Biochemist: The target is a DUF4351 domain-containing protein from Nostocaceae, possibly just one domain of it. Its site spans helical residues and neighbouring loops, including the end of the chain.

Target: MHIVTNWMEEGIEQGRRQGFELGINRGIEREKKLIVHLIKKKLGTIDAELETQIISLNLNVVERLAEATFDFSTVEDLRNWLDNL

Starting nanobody: EVQLLESGGGLVQAGDSLRLSCAASGRTSSIKTMGWFRQAPGKEREFVAAIRLSDGSTYYADSVKGRFTISRDNAKNTVYLQMNSLKPEDTAIYYCAATLVPPRNRAGNDGLYAYWGQGTQVTVSS

Computed backbone of the complex, before any changes:
């Protein structure tokens, strides 16, 4: 077994781990953007401040918002939901 | 973008007091609540205190009520944590954090906090 092979294997595993974590973060960003898009389709335009507030939340909170949106009729329902966090 | 910078940490003896500061910079007008979390070695990060910037409402973990006081200086975009009657159990890295949403019931939920400082170490010797 060659020493160069050992450090190459360690480097490949670290790169794979970093790539996996970057992929998870990009997936989280895409899921939040999809949820915001669906909210806009149901409620119409939401202002940039509301969108920024939603994206600032941890993913699990945004997923709960997505479920709650089934019960919303207006953007004010969204604002009230965010105010009661 | 918001940046948070903690200061005031250090080594003190049990029973002493210490004041932490957190200065916010950048787009600070969007910040709704500022607060403090702490993490001791080997433990999960836990909520300490928060203050809502619109009306000054304060929130405390049960473990610090009566000993710690959070306050604010809106002109300086700074919050303070006055820590009295320090115990060795208070030893931790203290993180300043800020929300863009106005929590009413869940100020201790770290999933609501968009921005985090680098932390400042507080060590309380017995």
């Amino acid at each position: 077994m060659h020493i160069v092979t050992n450090w190459m294997e360690e480097g490949i595993e670290q790169g794979r781990r970093q790539g996996f974590e970057l992929g998870i973060n990009r997936g989280i960003e895409r899921e939040k953007k999809l949820i915001v898009h669906l909210i806009k389709k149901k409620l119409g335009t939401i202002d940039a401040e509301l969108e920024t507030q939603i994206i600032s939340l941890n993913l699990n909170v945004v997923e709960r918002l997505a479920e709650a949106t089934f019960d919303f009729s207006t953007v004010e329902d969204l604002r009230n939901w965010l105010d009661n966090l | 973008e918001v940046q948070l910078l903690e200061s005031g940490g250090g080594l003190v003896q049990a029973g002493d007091s210490l004041r932490l500061s957190c200065a916010a910079s950048g787009r600070t007008s969007s910040i709704k609540t500022m607060g403090w979390f702490r993490q001791a070695p080997g433990k999960e990060r836990e909520f300490v205190a928060a203050i809502r910037l619109s009306d000054g409402s304060t929130y405390y973990a049960d473990s610090v009520k009566g000993r710690f006081t959070i306050s604010r200086d809106n002109a300086k975009n700074t919050v303070y944590l006055q820590m009295n009657s320090l115990k060795p159990e208070d030893t931790a890295i203290y993180y300043c954090a800020a929300t863009l949403v106005p929590p009413r019931n869940r100020a201790g939920n770290d999933g609501l906090y968009a921005y985090w400082g680098q932390g400042t170490q507080v060590t309380v010797s017995s």

Structural biologist: Every structure and binding outcome here is computed, with no assay behind it. Numbering runs sequentially along each chain, without an antibody scheme. All substitutions are in the nanobody, and each trial builds on the incumbent, the best design so far.

Biochemist: The first trial is R106H+A114L, both in CDR3. Arg106 rests on target Leu85, near the like-charged target Arg64, and Ala114 grazes target Ser56. What is the expected outcome?

Structural biologist: Binding is likely much impaired, with no reliable pose. Either substitution could be responsible, and the starting design stays.

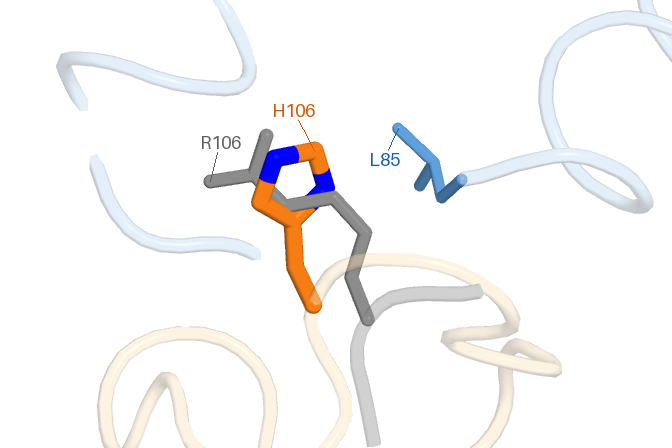
R106H beside target Leu85, with the old side chain gray, the new one orange and the target blue. In every panel, a dashed line is a polar contact in that particular model; some don't hold up in repeat predictions, and the text doesn't count them.

Biochemist: Ser30 in CDR1 and Ala107 in CDR3 make no lasting target contact. Would S30R+A107P lose grip?

Structural biologist: No, its predicted grip tightens, and it becomes the incumbent. Arg30 brushes target Thr52, Pro107 stays clear, and Arg106 stops resting on target Leu85. Arginine's reach or proline's stiffness may help; the trial cannot separate them.

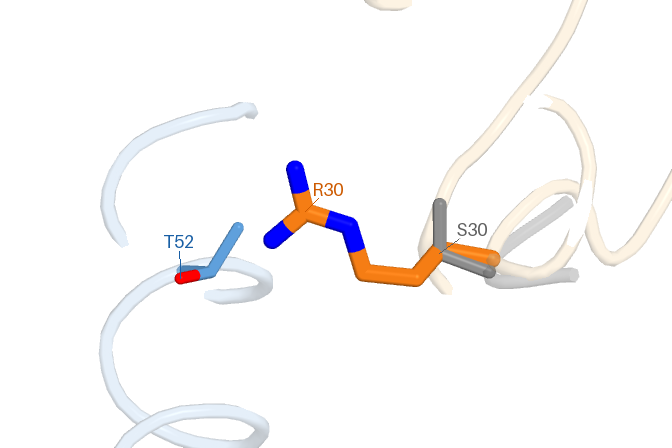
S30R with target Thr52.

Biochemist: Lys32 in CDR1 forms a salt bridge with target Glu49. Does K32H bring stronger binding?

Structural biologist: No, predicted binding weakens sharply, leaving no dependable pose. Histidine is shorter and mostly neutral, so it probably cannot sustain the bridge.

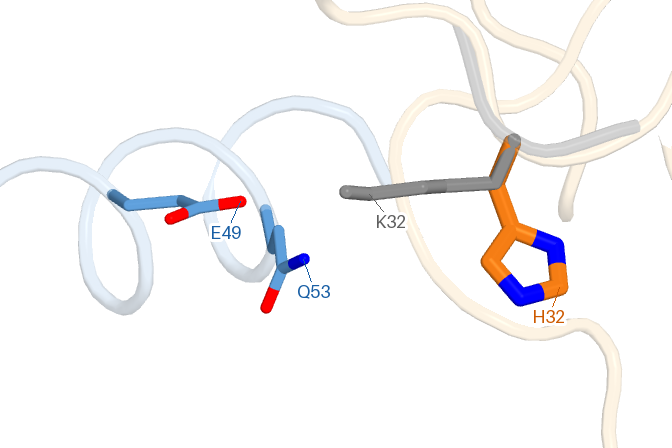
K32H overlaid on the incumbent's pose, with target Glu49 and Gln53.

Biochemist: Arg104 in CDR3 hydrogen-bonds to the backbones of target Asp83 and Leu85. What is expected of R104E?

Structural biologist: Likely far weaker binding, and no credible pose. Glutamate's side chain cannot donate hydrogen bonds, and Asp83 may repel it.

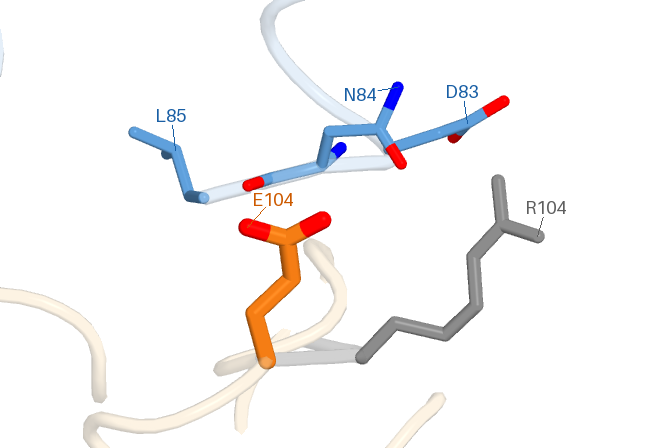
R104E with target Asp83, Asn84 and Leu85.

Biochemist: Arg30 skims target Thr52, and Arg106 now has a backbone hydrogen bond to target Leu85. Would R30N+R106G lose grip?

Structural biologist: Yes, its modelled grip loosens. Neither new residue keeps a steady contact. Asparagine may lack reach, and glycine may slacken the loop.

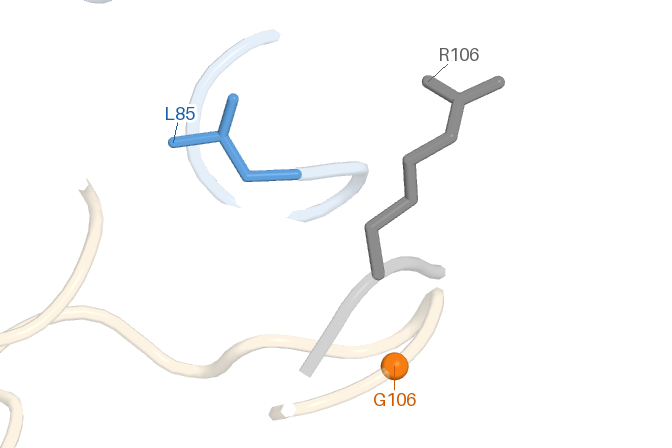
R106G with target Leu85.

Biochemist: In CDR3, Leu100 lies against target Ser56 and hydrogen-bonds through its backbone to target Gln53. Leu112 nestles among target Leu57, Val61 and Leu85. Does L100I+L112K strengthen binding?

Structural biologist: No, computed binding falls steeply, and no pose is trustworthy. Burying lysine's charge among hydrophobic residues is probably costly, though isoleucine's branching may also matter.

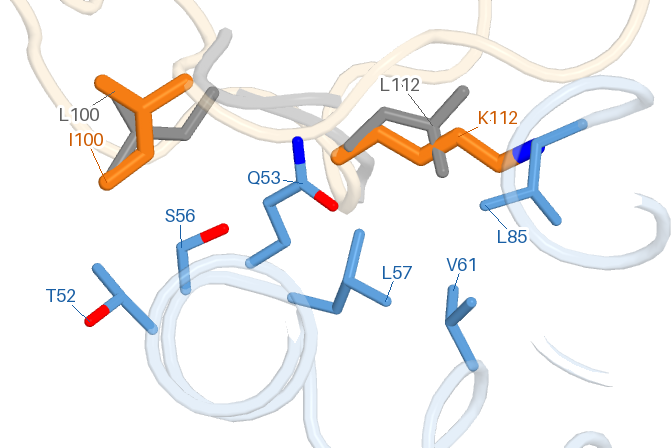
L100I+L112K overlaid on the incumbent's pose, with target Gln53, Ser56, Leu57, Val61 and Leu85.

Biochemist: Asn109 in CDR3 lightly touches target Val61 and Arg64. What is the forecast for N109E?

Structural biologist: Likely improved, making it the incumbent. Glu109 forms a salt bridge with Arg64, and nanobody Val101 gains contact with target Leu85. The complementary charge is the probable reason.

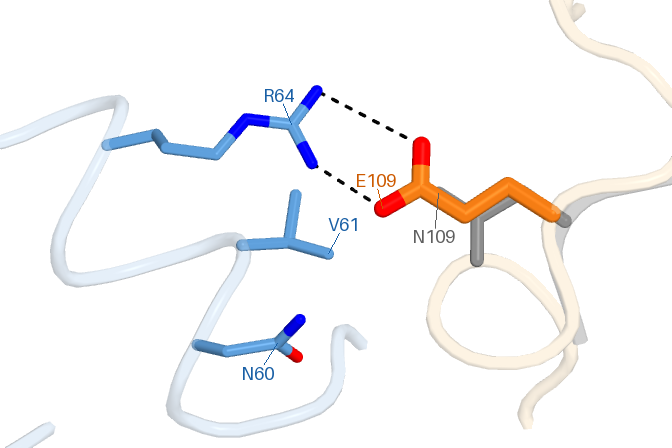
N109E with target Asn60, Val61 and Arg64.

Biochemist: Arg30 still grazes target Thr52, and Leu112 sits against target Val61 and Leu85. Would R30K+L112T lose grip?

Structural biologist: Yes, its predicted grip loosens greatly, with no settled pose. Lysine preserves the charge, so I suspect the small, polar threonine more, but neither is tested alone.

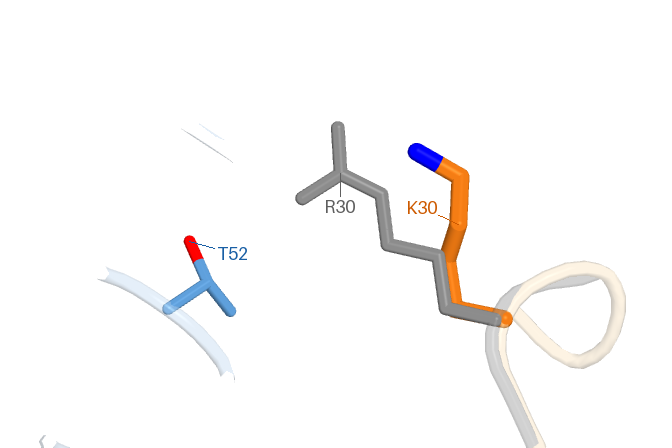
R30K overlaid on the incumbent's pose, with target Thr52.

Biochemist: Asn105 in CDR3 hydrogen-bonds to the backbones of target Asn84 and Leu85. Does N105Y bind more strongly?

Structural biologist: No, predicted binding roughly matches the incumbent, which stays. Tyr105 keeps the backbone bond to Leu85 and leans on both residues, while nanobody Arg104 stops packing against target Asp83. The ring's contacts may offset the lost hydrogen bond to Asn84.

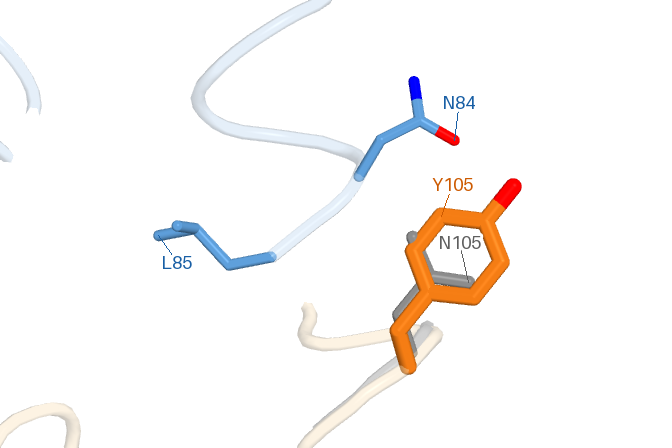
N105Y with target Asn84 and Leu85.

Biochemist: Pro102 in CDR3 rests against target Asp83. What should we expect from P102I?

Structural biologist: Likely much impaired binding. Yet Ile102 still touches Asp83 and adds backbone hydrogen bonds to target Leu82 and Leu85, while nanobody Asn105 gains packing against Leu85. These contacts do not explain the loss.

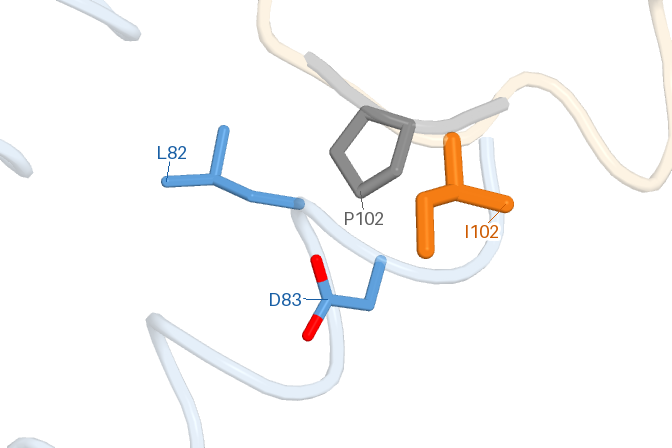
P102I with target Leu82 and Asp83.

Biochemist: Leu100 contacts target Gln53 and Ser56, and Val101 contacts target Gln53, Leu57 and Leu85. Would L100F+V101L lose grip?

Structural biologist: Yes, considerably, in the prediction. Phe100 adds target Thr52, and Leu101 trades Leu85 for target Leu82. Nanobody Pro102 and Arg104 lose their packing on target Asp83, as does Ala114 on Ser56. The extra bulk may displace the loop.

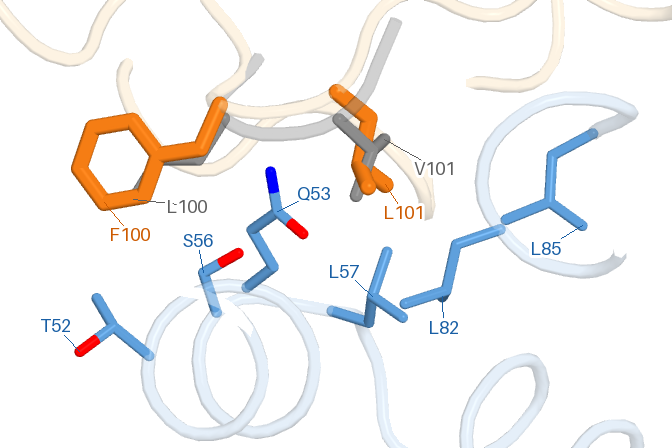
L100F+V101L with target Thr52, Gln53, Ser56, Leu57, Leu82 and Leu85.

Biochemist: Arg106 bonds to the backbone of target Leu85 and lies near target Arg64, the salt-bridge partner of Glu109. Does R106L+E109N strengthen binding?

Structural biologist: No, predicted binding is far weaker, without a reliable pose. The bridge is forfeited, but earlier designs docked with Asn109, so Leu106 probably contributes too.

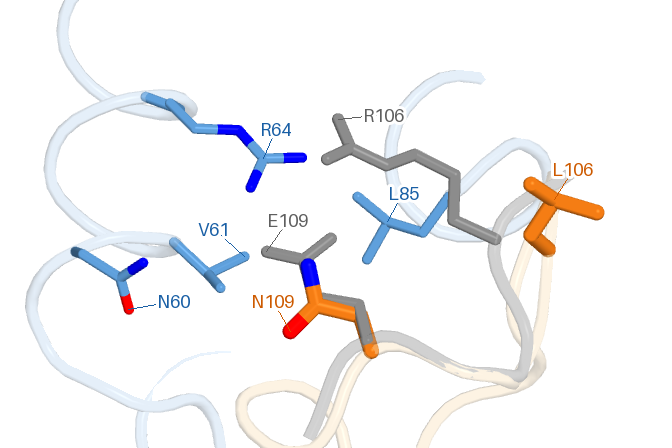
R106L+E109N overlaid on the incumbent's pose, with target Arg64 and Leu85.

Biochemist: Asn105 bonds to target Asn84 and Leu85, and Ala114 now sits against target Ser56. What is the outlook for N105P+A114S?

Structural biologist: Likely severely impaired, with no convincing pose. Proline has no backbone NH, which could break the bond to Leu85 that tyrosine preserved. Serine's share is unknown.

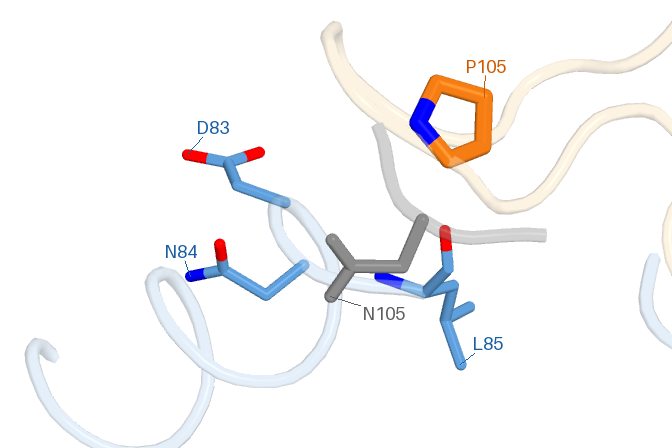
N105P overlaid on the incumbent's pose, with target Asp83, Asn84 and Leu85.

Biochemist: Pro102 touches target Asp83, and Glu109 pairs with target Arg64. Would P102V+E109S lose grip?

Structural biologist: Yes, its modelled grip is far looser, and the pose is uncertain. Serine cannot make the salt bridge, and valine branches like the unfavourable isoleucine, so both may cost something.

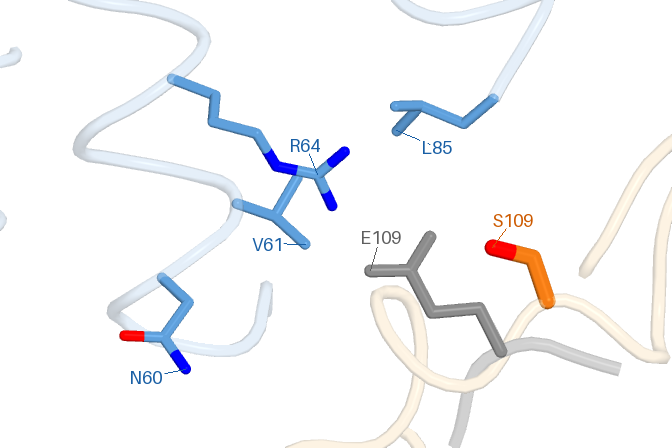
E109S with target Asn60, Val61, Arg64 and Leu85.

Biochemist: Leu100 lies by target Gln53 and Ser56, and Arg106 by target Arg64 and Leu85. Does L100K+R106L bring stronger binding?

Structural biologist: No, computed binding drops heavily, with no dependable pose. Lysine may suit leucine's packing site poorly, but Leu106 also appeared in an earlier loss.

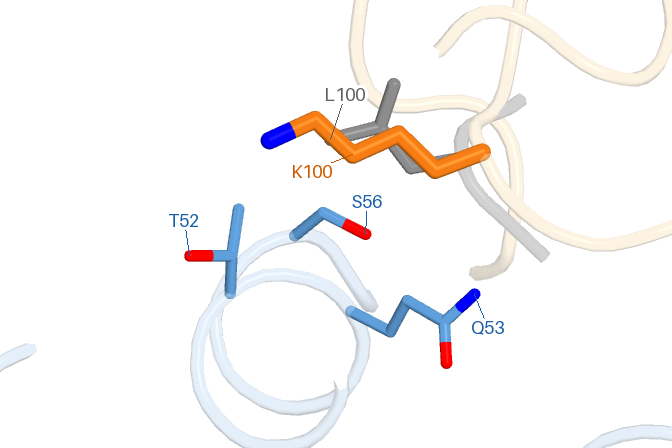
L100K overlaid on the incumbent's pose, with target Thr52, Gln53 and Ser56.

Biochemist: Nanobody Ser57 in CDR2 has no regular target contact, and Pro102 rests on target Asp83. What is expected of S57T+P102A?

Structural biologist: Likely improved, and it takes over as incumbent. Thr57 stays clear, Ala102 only brushes Asp83, and nanobody Leu112 regains target Leu57. A small residue at 102 may let the loop settle, though threonine could contribute indirectly.

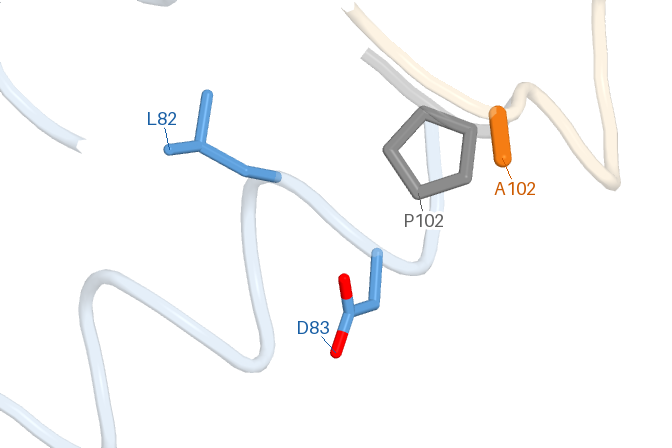
P102A with target Leu82 and Asp83.

Biochemist: Leu112 now packs against target Leu57, Val61 and Leu85. Would L112M lose grip?

Structural biologist: Yes, its predicted grip loosens markedly. Met112 keeps Leu57 and Leu85 but misses Val61. Hydrophobicity alone seems insufficient; leucine's branched shape probably matters.

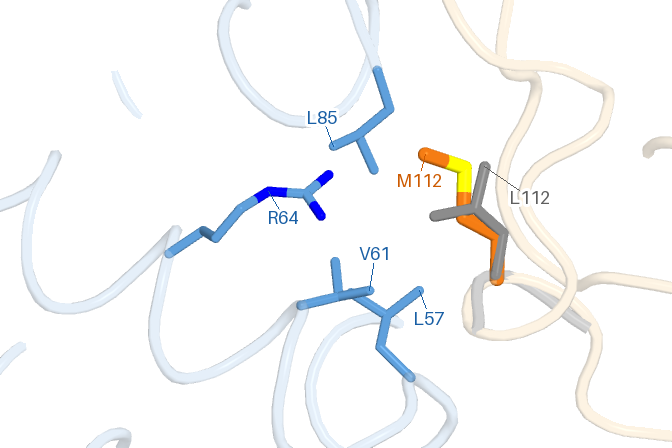
L112M with target Leu57, Val61, Arg64 and Leu85.

Biochemist: Arg106's only notable neighbour is now the like-charged target Arg64. Does R106G alone strengthen binding?

Structural biologist: No, predicted binding weakens greatly, although Gly106 makes a backbone bond to target Leu85 and nanobody Arg104 gains one to target Asp83. The contacts leave this unexplained; arginine may support the loop's shape.

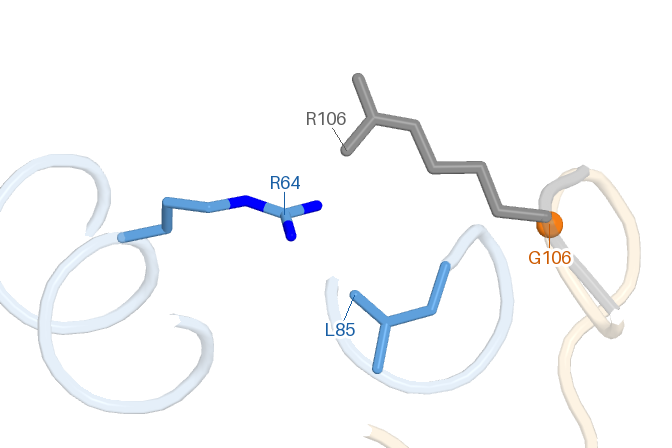
R106G with target Arg64 and Leu85.

Biochemist: Leu100 still meets target Gln53 and Ser56, and Arg106 remains near target Arg64. What is the forecast for L100S+R106E?

Structural biologist: Likely much impaired, with no credible pose. Serine offers little packing surface, and any attraction between glutamate and Arg64 fails to rescue the pair.

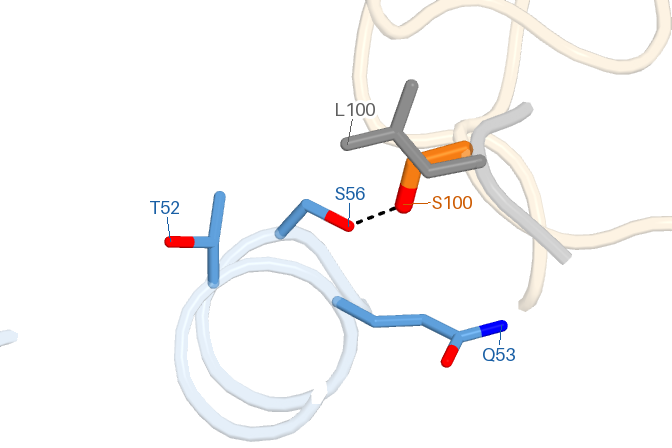
L100S with target Thr52, Gln53 and Ser56.

Biochemist: Which design is best overall?

Structural biologist: The one carrying S30R+S57T+P102A+A107P+N109E. It is predicted to bind far better than the start, with a confidently modelled interface.

Final nanobody: EVQLLESGGGLVQAGDSLRLSCAASGRTSRIKTMGWFRQAPGKEREFVAAIRLSDGTTYYADSVKGRFTISRDNAKNTVYLQMNSLKPEDTAIYYCAATLVAPRNRPGEDGLYAYWGQGTQVTVSS

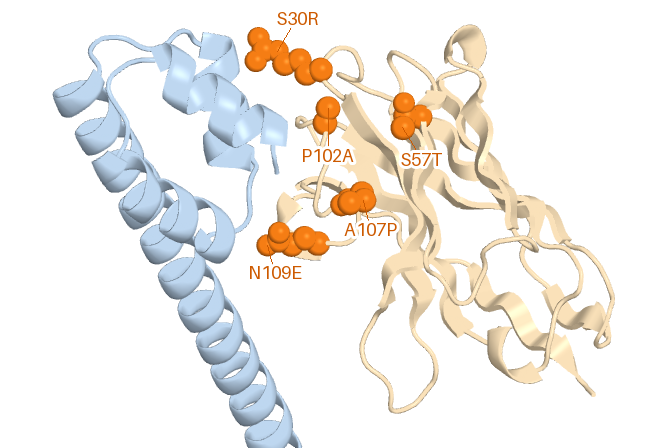
The final complex, with the target pale blue, the nanobody pale orange and the side chains that differ from the start as orange spheres.

Biochemist: What does this target want from a binder?

Structural biologist: The predictions favor complementary charges: Lys32 facing target Glu49, and Glu109 facing target Arg64. They favor Leu112 against the hydrophobic patch of target Leu57, Val61 and Leu85, and Leu100 and Val101 along target Gln53, Ser56 and Leu57. Arg104 and Asn105 hydrogen-bond to the backbone at the target's end, with tyrosine tolerated at 105. Arg30, which finally hydrogen-bonds to target Thr52, and a small Ala102 belong to improved designs, though neither is tested alone.

They disfavor breaking either salt bridge, an acid at 104, isoleucine at 102, and even methionine at 112. With less certainty, because the evidence comes from paired substitutions, they disfavor polar residues at 112, proline at 105 and extra bulk at 100 and 101. They also favor keeping Arg106: despite its like-charged neighbour, every variant that replaces it is predicted to bind worse.